The target was an antibiotic biosynthesis monooxygenase from Actinomycetota.

Target sequence: MILEIACIEIAPENHEAFRTAITRAVDQELSASPGFIDFTLHQGIERPEAYQLHIRWETLEDHTIGFRESERFTAWREIIGGFFVAPPSLEHWSTN

Starting nanobody, numbered sequentially along the chain: EVQLVESGGGLVQAGGSLRLSCVASGITISGRPFAWYRQPPGNERDWVATIGKIFTSYADSVKGRFTVSRDNAKNTLYLQMNSLEPEDTATYYCWDSVTDIWGQGTLVTVSS

Folding the sequences together gives this model.
Amino acid sequence: MILEIACIEIAPENHEAFRTAITRAVDQELSASPGFIDFTLHQGIERPEAYQLHIRWETLEDHTIGFRESERFTAWREIIGGFFVAPPSLEHWSTN
Amino acid sequence: EVQLVESGGGLVQAGGSLRLSCVASGITISGRPFAWYRQPPGNERDWVATIGKIFTSYADSVKGRFTVSRDNAKNTLYLQMNSLEPEDTATYYCWDSVTDIWGQGTLVTVSS
């Protein structure tokens, strides 16, 4: 099991629209990708414009190849990619 | 292969206008989210504007002066820049938020 943490920033006026869009994007695309386990959305307290997407995958390759190189990733980015005000950054983490 | 090619940059006096173009190939731009970024000399890239399927948005520093648009028939994105200020001097890039592909950039220099 691998945890993906993706960091994104959103313009202040778009927070409500983003929350609606990310819910739809998870339901329609992310959750249907092989190896997806779960998703949670976290908004920054110190930096409220920032969000972290916490996504669990069965394997690293389920994200980096299976999802990232798929038509589902294209559709995922078409739903949420317009909200970004900085290119997303991300890292993968394992559980000790 | 996705390619983005910016053009339309140049030297302009403060208060002037320019229209930047970003021609896409290898993809269809219709409904697809794209953004303009700029990199001032010696600085990091800053977000300028986004045109997406659902909405358009602008950085506070350019609101009311810059307009992003697209021409689907020409597969081209535009950034109309009005009331230019010396602080707008930067290399301007278009970015495909789906593939993370950048254009090569086009230089805008605004003289006081």

All structures and outcomes described here were computed, and none has been confirmed by experiment.

The first design substituted V to N at position 98, in the binder's CDR3, where V98 had packed against T74 and R77 on a target helix. With this substitution, the binder was predicted to grip far more loosely than the starting reference. No reliable pose emerged, so new contacts could not be read. Asparagine is close to valine in size but polar, which suggested that the site needed a nonpolar surface.

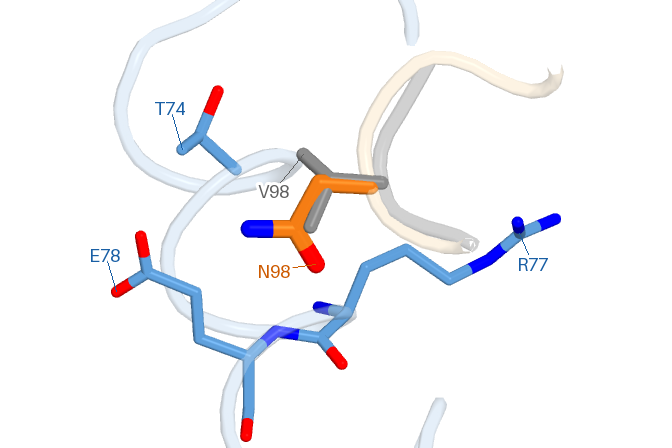
V to N at position 98, overlaid on the earlier pose near T74, R77 and E78, with the old side chain gray, the new one orange and target residues blue. In every panel, a dashed line is a polar contact in that particular model; the discussion ignores those that don't recur across predictions.

Next came F to L at position 55, in CDR2, where the ring had rested on the target's G82 and F83. Taken alone, this variant was predicted to bind more tightly, and it became the reference. L55 touched the target's F83 and N14, while the binder's S57 gained a hydrogen bond to N14. The smaller side chain may have let the loop settle differently in this background.

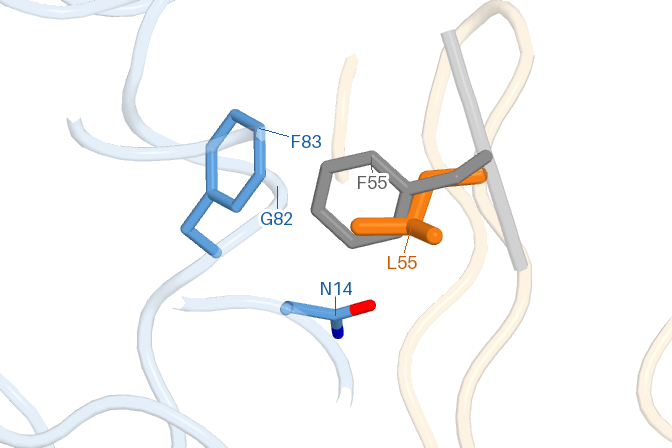
F to L at position 55, with the target's N14, G82 and F83.

The following design carried T to H at position 99, a CDR3 residue that had only grazed the target's R68. The computed verdict was a greatly impaired binder. H99 found no lasting partner. The binder's R32 gained a salt bridge to E78 and its T50 a hydrogen bond to the F84 backbone, but its S97 came away from G81. The ring may have disturbed CDR3, although the contacts hardly explained so large a loss.

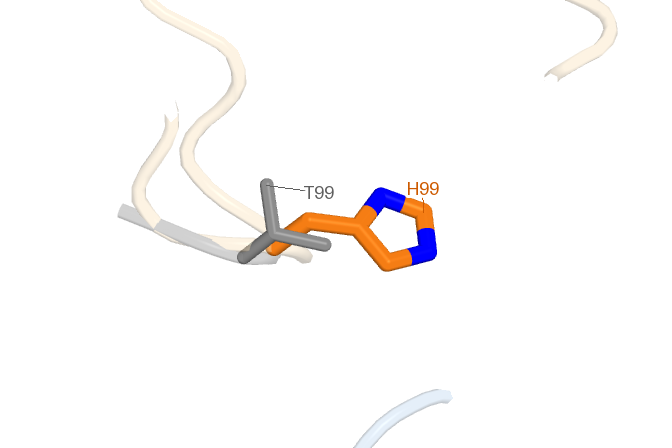
T to H at position 99, with no target residue near enough to draw.

In CDR2, I to E at position 54 replaced a side chain with no persistent target contact. The substitution improved predicted binding and was carried forward. E54 had no regular partner either. The binder's T50 gained a hydrogen bond to the backbone of the target's F84, while its Y37 lost one to the A86 backbone. This exchange offered no clear explanation for the gain.

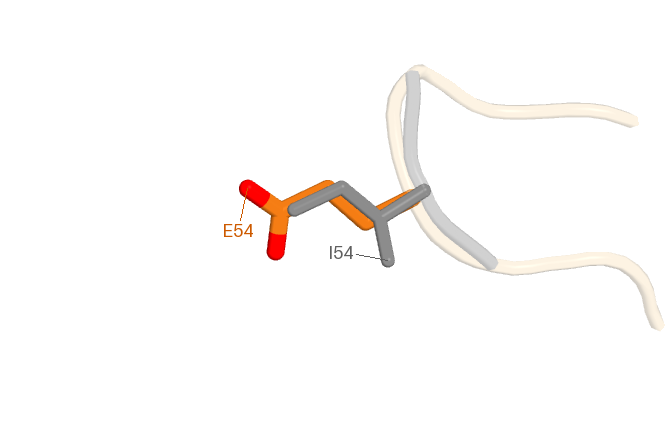
I to E at position 54, with no target residue within drawing range.

Then came T to V at position 50, where the CDR2 threonine had packed on the target's G82 and hydrogen-bonded to the F84 backbone. Modelled affinity seemed intact, and the reference stayed as it was. Valine, similar in shape but lacking the hydroxyl, kept only the G82 packing. The hydrogen bond was apparently dispensable.

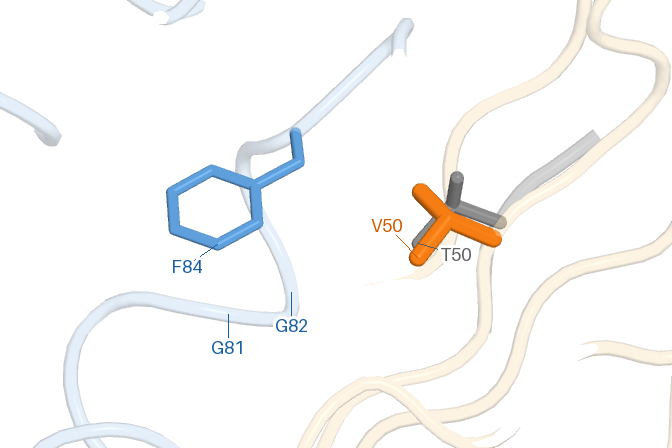
T to V at position 50, with the target's G81, G82 and F84.

Another design made D to E at position 100, in CDR3, where the aspartate had formed salt bridges with the target's R68 and R77. It outperformed the reference in the prediction and took its place. E100 kept those bridges. The binder's P33 now also packed on R77 and its V98 on F73, although L55 left N14. The extra methylene plausibly let the carboxylate reach the arginines while neighboring residues fitted closer to the helix.

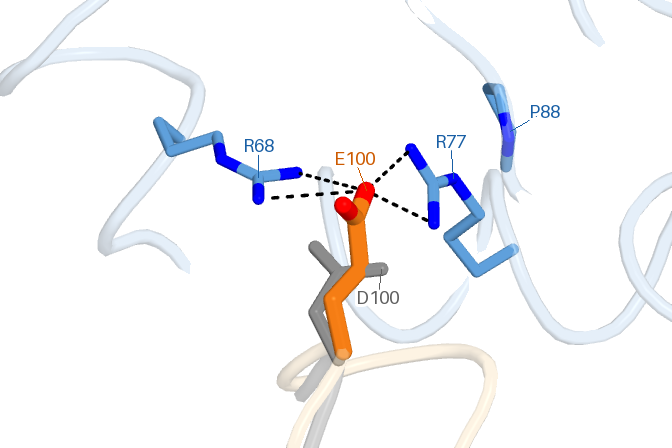
D to E at position 100, with the target's R68, R77 and P88.

The substitution T to I at position 56 altered a CDR2 residue that had not consistently met the target. Once it was made, the binder was expected to hold on about as tightly as the reference, which was retained. I56 also stayed out of the interface, so its added hydrophobic surface presumably had nothing to bury against.

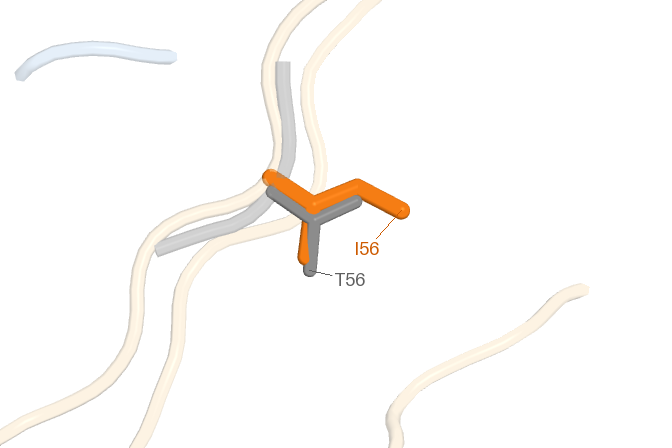
T to I at position 56, with no target residue close enough to show.

One design combined T to V at position 50 with S to Y at position 97. T50 had contacted the target's G82 and F84 backbone, and S97, in CDR3, had hydrogen-bonded through its own backbone to R77. The pair was predicted to bind less tightly than the reference and was dropped. V50 kept only G82. Y97 preserved the R77 bond, packed on G81 and F84, and hydrogen-bonded to the F84 backbone. The binder's E54 gained a salt bridge to R24, but its W95 lost its packing on F84. Since V50 had been neutral earlier, tyrosine displacing W95 was a plausible cause, though Y97 was never tried alone.

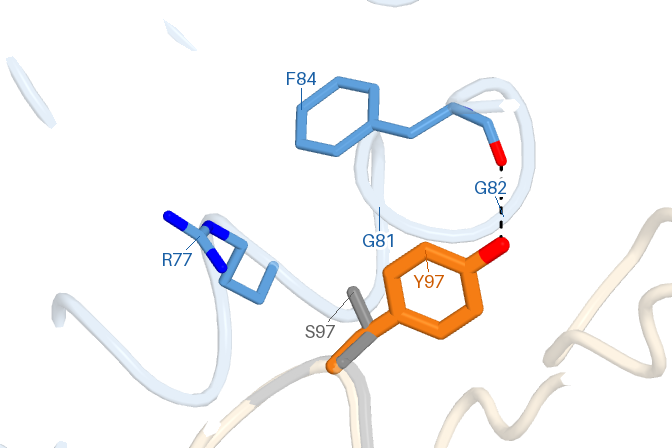
S to Y at position 97, with the target's R77, G81, G82 and F84.

Next was L to Y at position 55, where the leucine had lain against the target's F83. The computed verdict was an impaired binder. Y55 instead packed on E78 and G82 and hydrogen-bonded to their backbones, and the binder's K53 and S57 gained contacts with E78 and G82, respectively. However, the binder's P33 lost G81, and T50 lost G82 and F84. The hydroxyl seemed to favor a shifted pose whose new hydrogen bonds did not repay the lost packing.

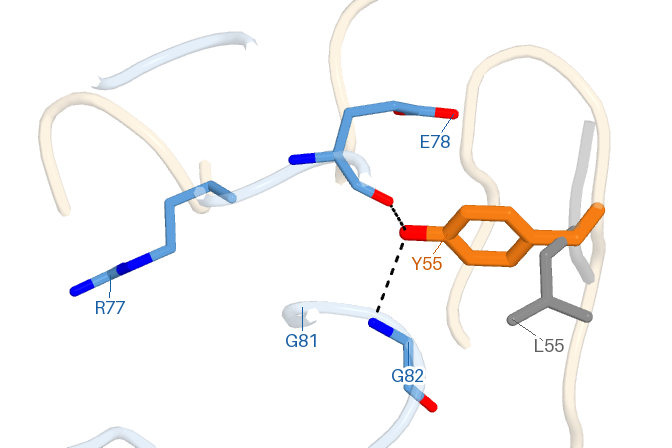
L to Y at position 55, with the old binder overlaid on the new pose near the target's R77, E78, G81 and G82.

The next design paired G to S at position 52 with S to A at position 97. G52, in CDR2, had brushed the target's G82, and S97 had made its backbone bond to R77. Together they improved predicted binding, and both entered the reference. S52 still only skimmed G82, whereas A97 kept the R77 bond and packed on G81. The binder's Y37 regained its hydrogen bond to the A86 backbone, while T50 and S57 lost theirs to F84 and N14. A methyl group may suit the exposed helix surface at a glycine, and serine may have stiffened CDR2, but neither substitution could be credited separately.

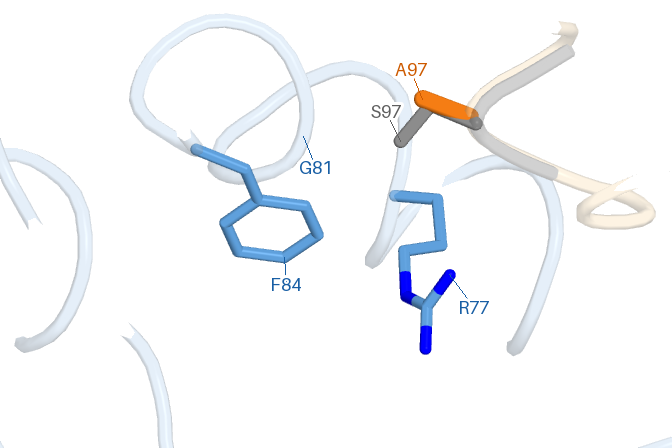
S to A at position 97, with the target's R77, G81 and F84.

Then S to D at position 52 changed the serine lying at the edge of the target's G82. This seemed to diminish modelled affinity, so serine stayed. D52 packed on G82 and the binder's E100 added packing on R77, but L55 lost F83. A carboxylate may have been unwelcome near the target's acidic E78 and the carbonyls at the end of the helix.

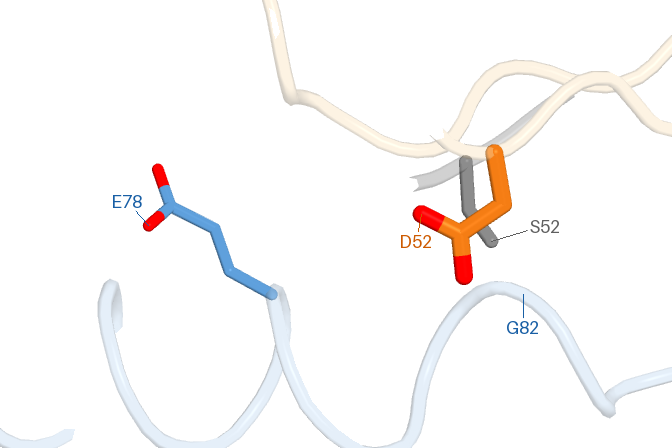
S to D at position 52, with the target's E78 and G82.

A further design restored starting residues through E to I at position 54 and E to D at position 100. In the current reference, E54 had formed a salt bridge with the target's R24 and packed on I79, while E100 had bridged R68 and R77. The variant underperformed the reference in the prediction and was set aside. I54 touched F83 in place of its former partners, and D100 kept the arginine bridges. The loss agreed with the earlier gain from each glutamate, though it could not be divided between them.

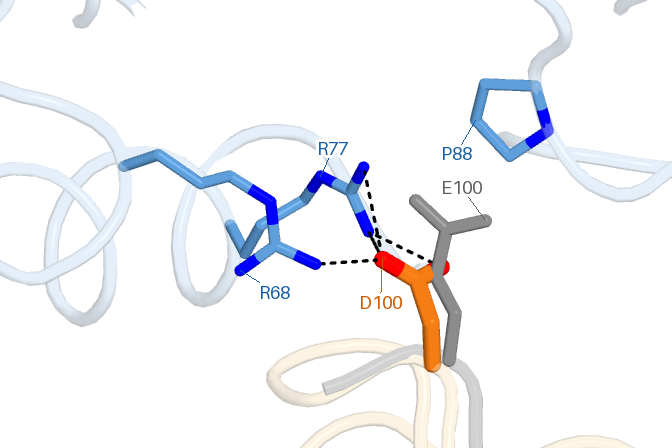
E to D at position 100, with the target's R68, R77 and P88.

The substitution L to F at position 55 also restored a starting residue, where leucine now packed on the target's G82 and F83. With it, the binder was expected to grip about as tightly as the reference, and leucine was kept. F55 touched the same residues. Leucine's earlier advantage therefore appeared to depend on its surroundings, with either nonpolar side chain serving here.

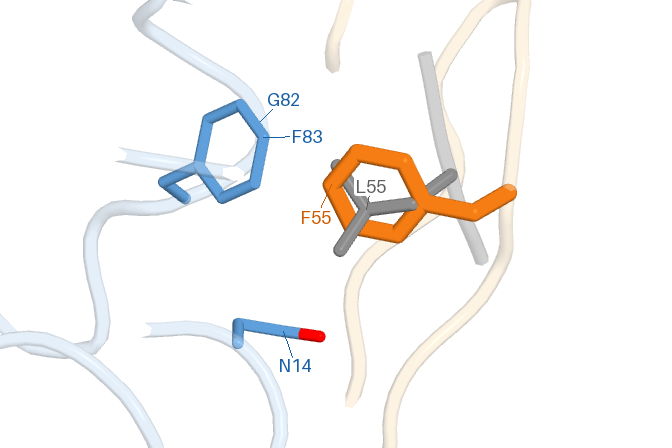
L to F at position 55, with the target's N14, G82 and F83.

In CDR1, P to H at position 33 replaced a proline nestled against the target's R77, E78 and G81. On its own, this variant was predicted to bind far less tightly than the reference. H33 packed on E78, G81 and G82 and hydrogen-bonded to the E78 backbone, but no longer touched R77. The binder's Y37 lost its A86 hydrogen bond, and L55 lost F83. The larger polar ring probably pushed the surfaces out of register.

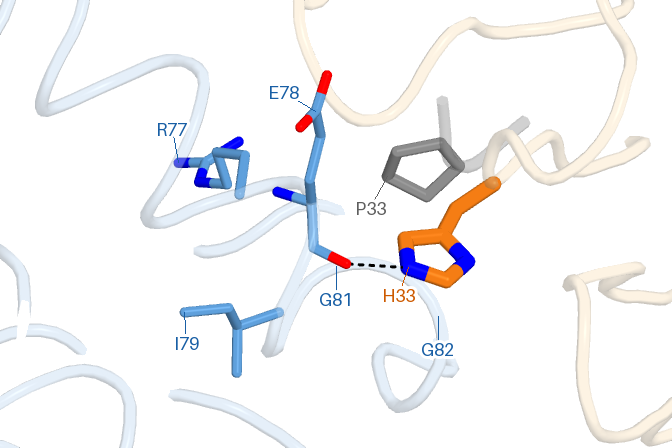
P to H at position 33, with the target's R77, E78, G81 and G82.

Back in CDR3, V to F at position 98 replaced the valine packed on the target's T74 and R77. The computed verdict was a severely impaired binder. F98 kept those contacts and reached E78, while the binder's P33 lost E78. Being nonpolar was apparently insufficient, perhaps because the ring crowded a space sized for valine.

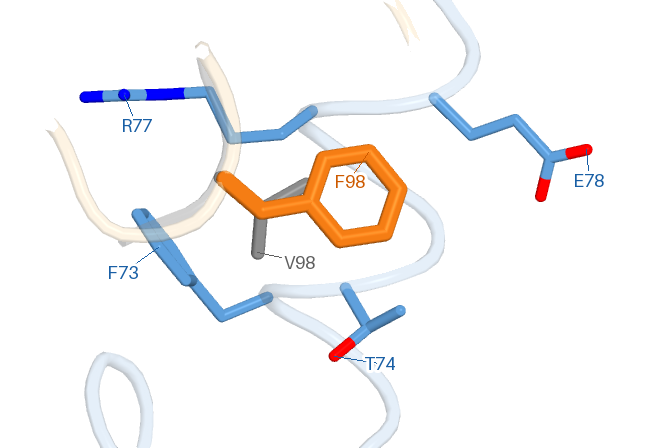
V to F at position 98, with the target's F73, T74, R77 and E78.

Another design joined P to V at position 33 with T to R at position 50. P33 had packed on the target's R77, E78 and G81, and T50 on G82. The pair greatly impaired predicted binding, and the complex could not be placed with confidence. Losing proline's rigidity or forcing a long charged side chain against the helix could each have been responsible.

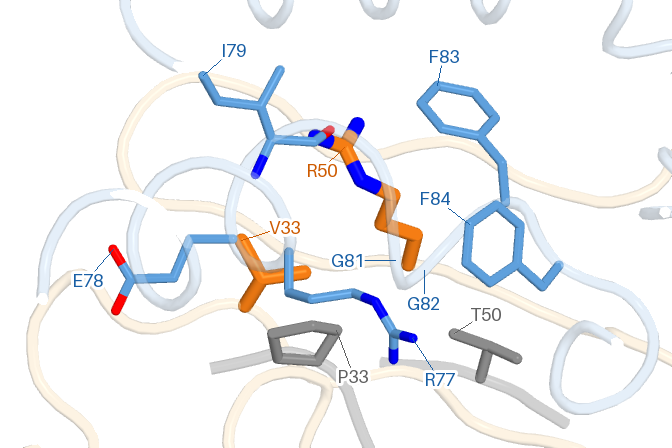
P to V at position 33 and T to R at position 50, with target residues including R77, E78, G81 and G82.

The substitution V to W at position 98 again replaced the side chain resting on the target's T74 and R77. Modelled affinity seemed to fall steeply, and valine remained. W98 touched the same residues, and the binder's K53 gained a salt bridge to E78. These contacts did not explain the loss, but the asparagine, phenylalanine and tryptophan results together suggested a need for something both compact and nonpolar.

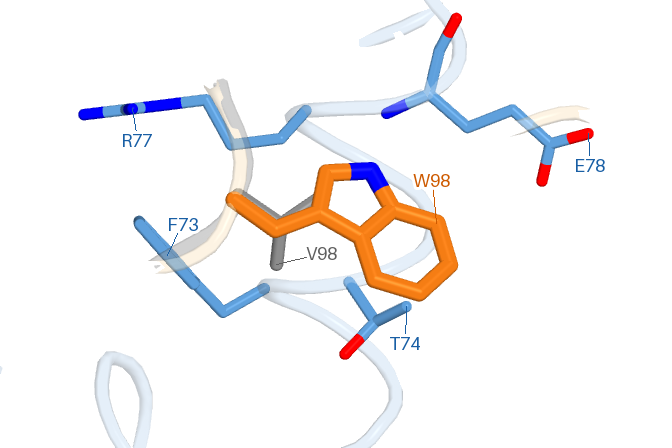
V to W at position 98, with the target's F73, T74, R77 and E78.

The best design overall carried G to S at position 52, I to E at position 54, F to L at position 55, S to A at position 97 and D to E at position 100. It was predicted to bind far better than the start, with a confidently modelled interface.

Final sequence: EVQLVESGGGLVQAGGSLRLSCVASGITISGRPFAWYRQPPGNERDWVATISKELTSYADSVKGRFTVSRDNAKNTLYLQMNSLEPEDTATYYCWDAVTEIWGQGTLVTVSS

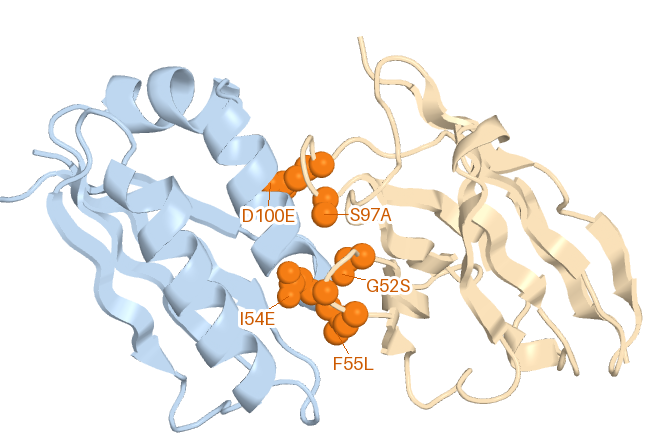
The final complex, with the target pale blue, the binder pale orange and side chains differing from the start as orange spheres.

The predictions favored compact side chains against the target's helical surface from T74 to G82: proline at binder position 33, valine at 98, threonine or valine at 50, and alanine at 97 together with serine at 52. They favored glutamate at 100, facing R68 and R77, and at 54, facing R24, with leucine or phenylalanine at 55 against G82 and F83. The binder's Y37, W47, W95 and W102 covered the target loop from F84 to P88, and its K63 paired with E13, although none of these was varied. The substitutions to avoid were rings or asparagine at 98, histidine at 33 or 99, aspartate at 52 and tyrosine at 55. Designs with tyrosine at 97, or valine at 33 plus arginine at 50, were also disfavored. Added hydrogen bonds and salt bridges did not rescue predicted binding when the close fit along the helix was disturbed.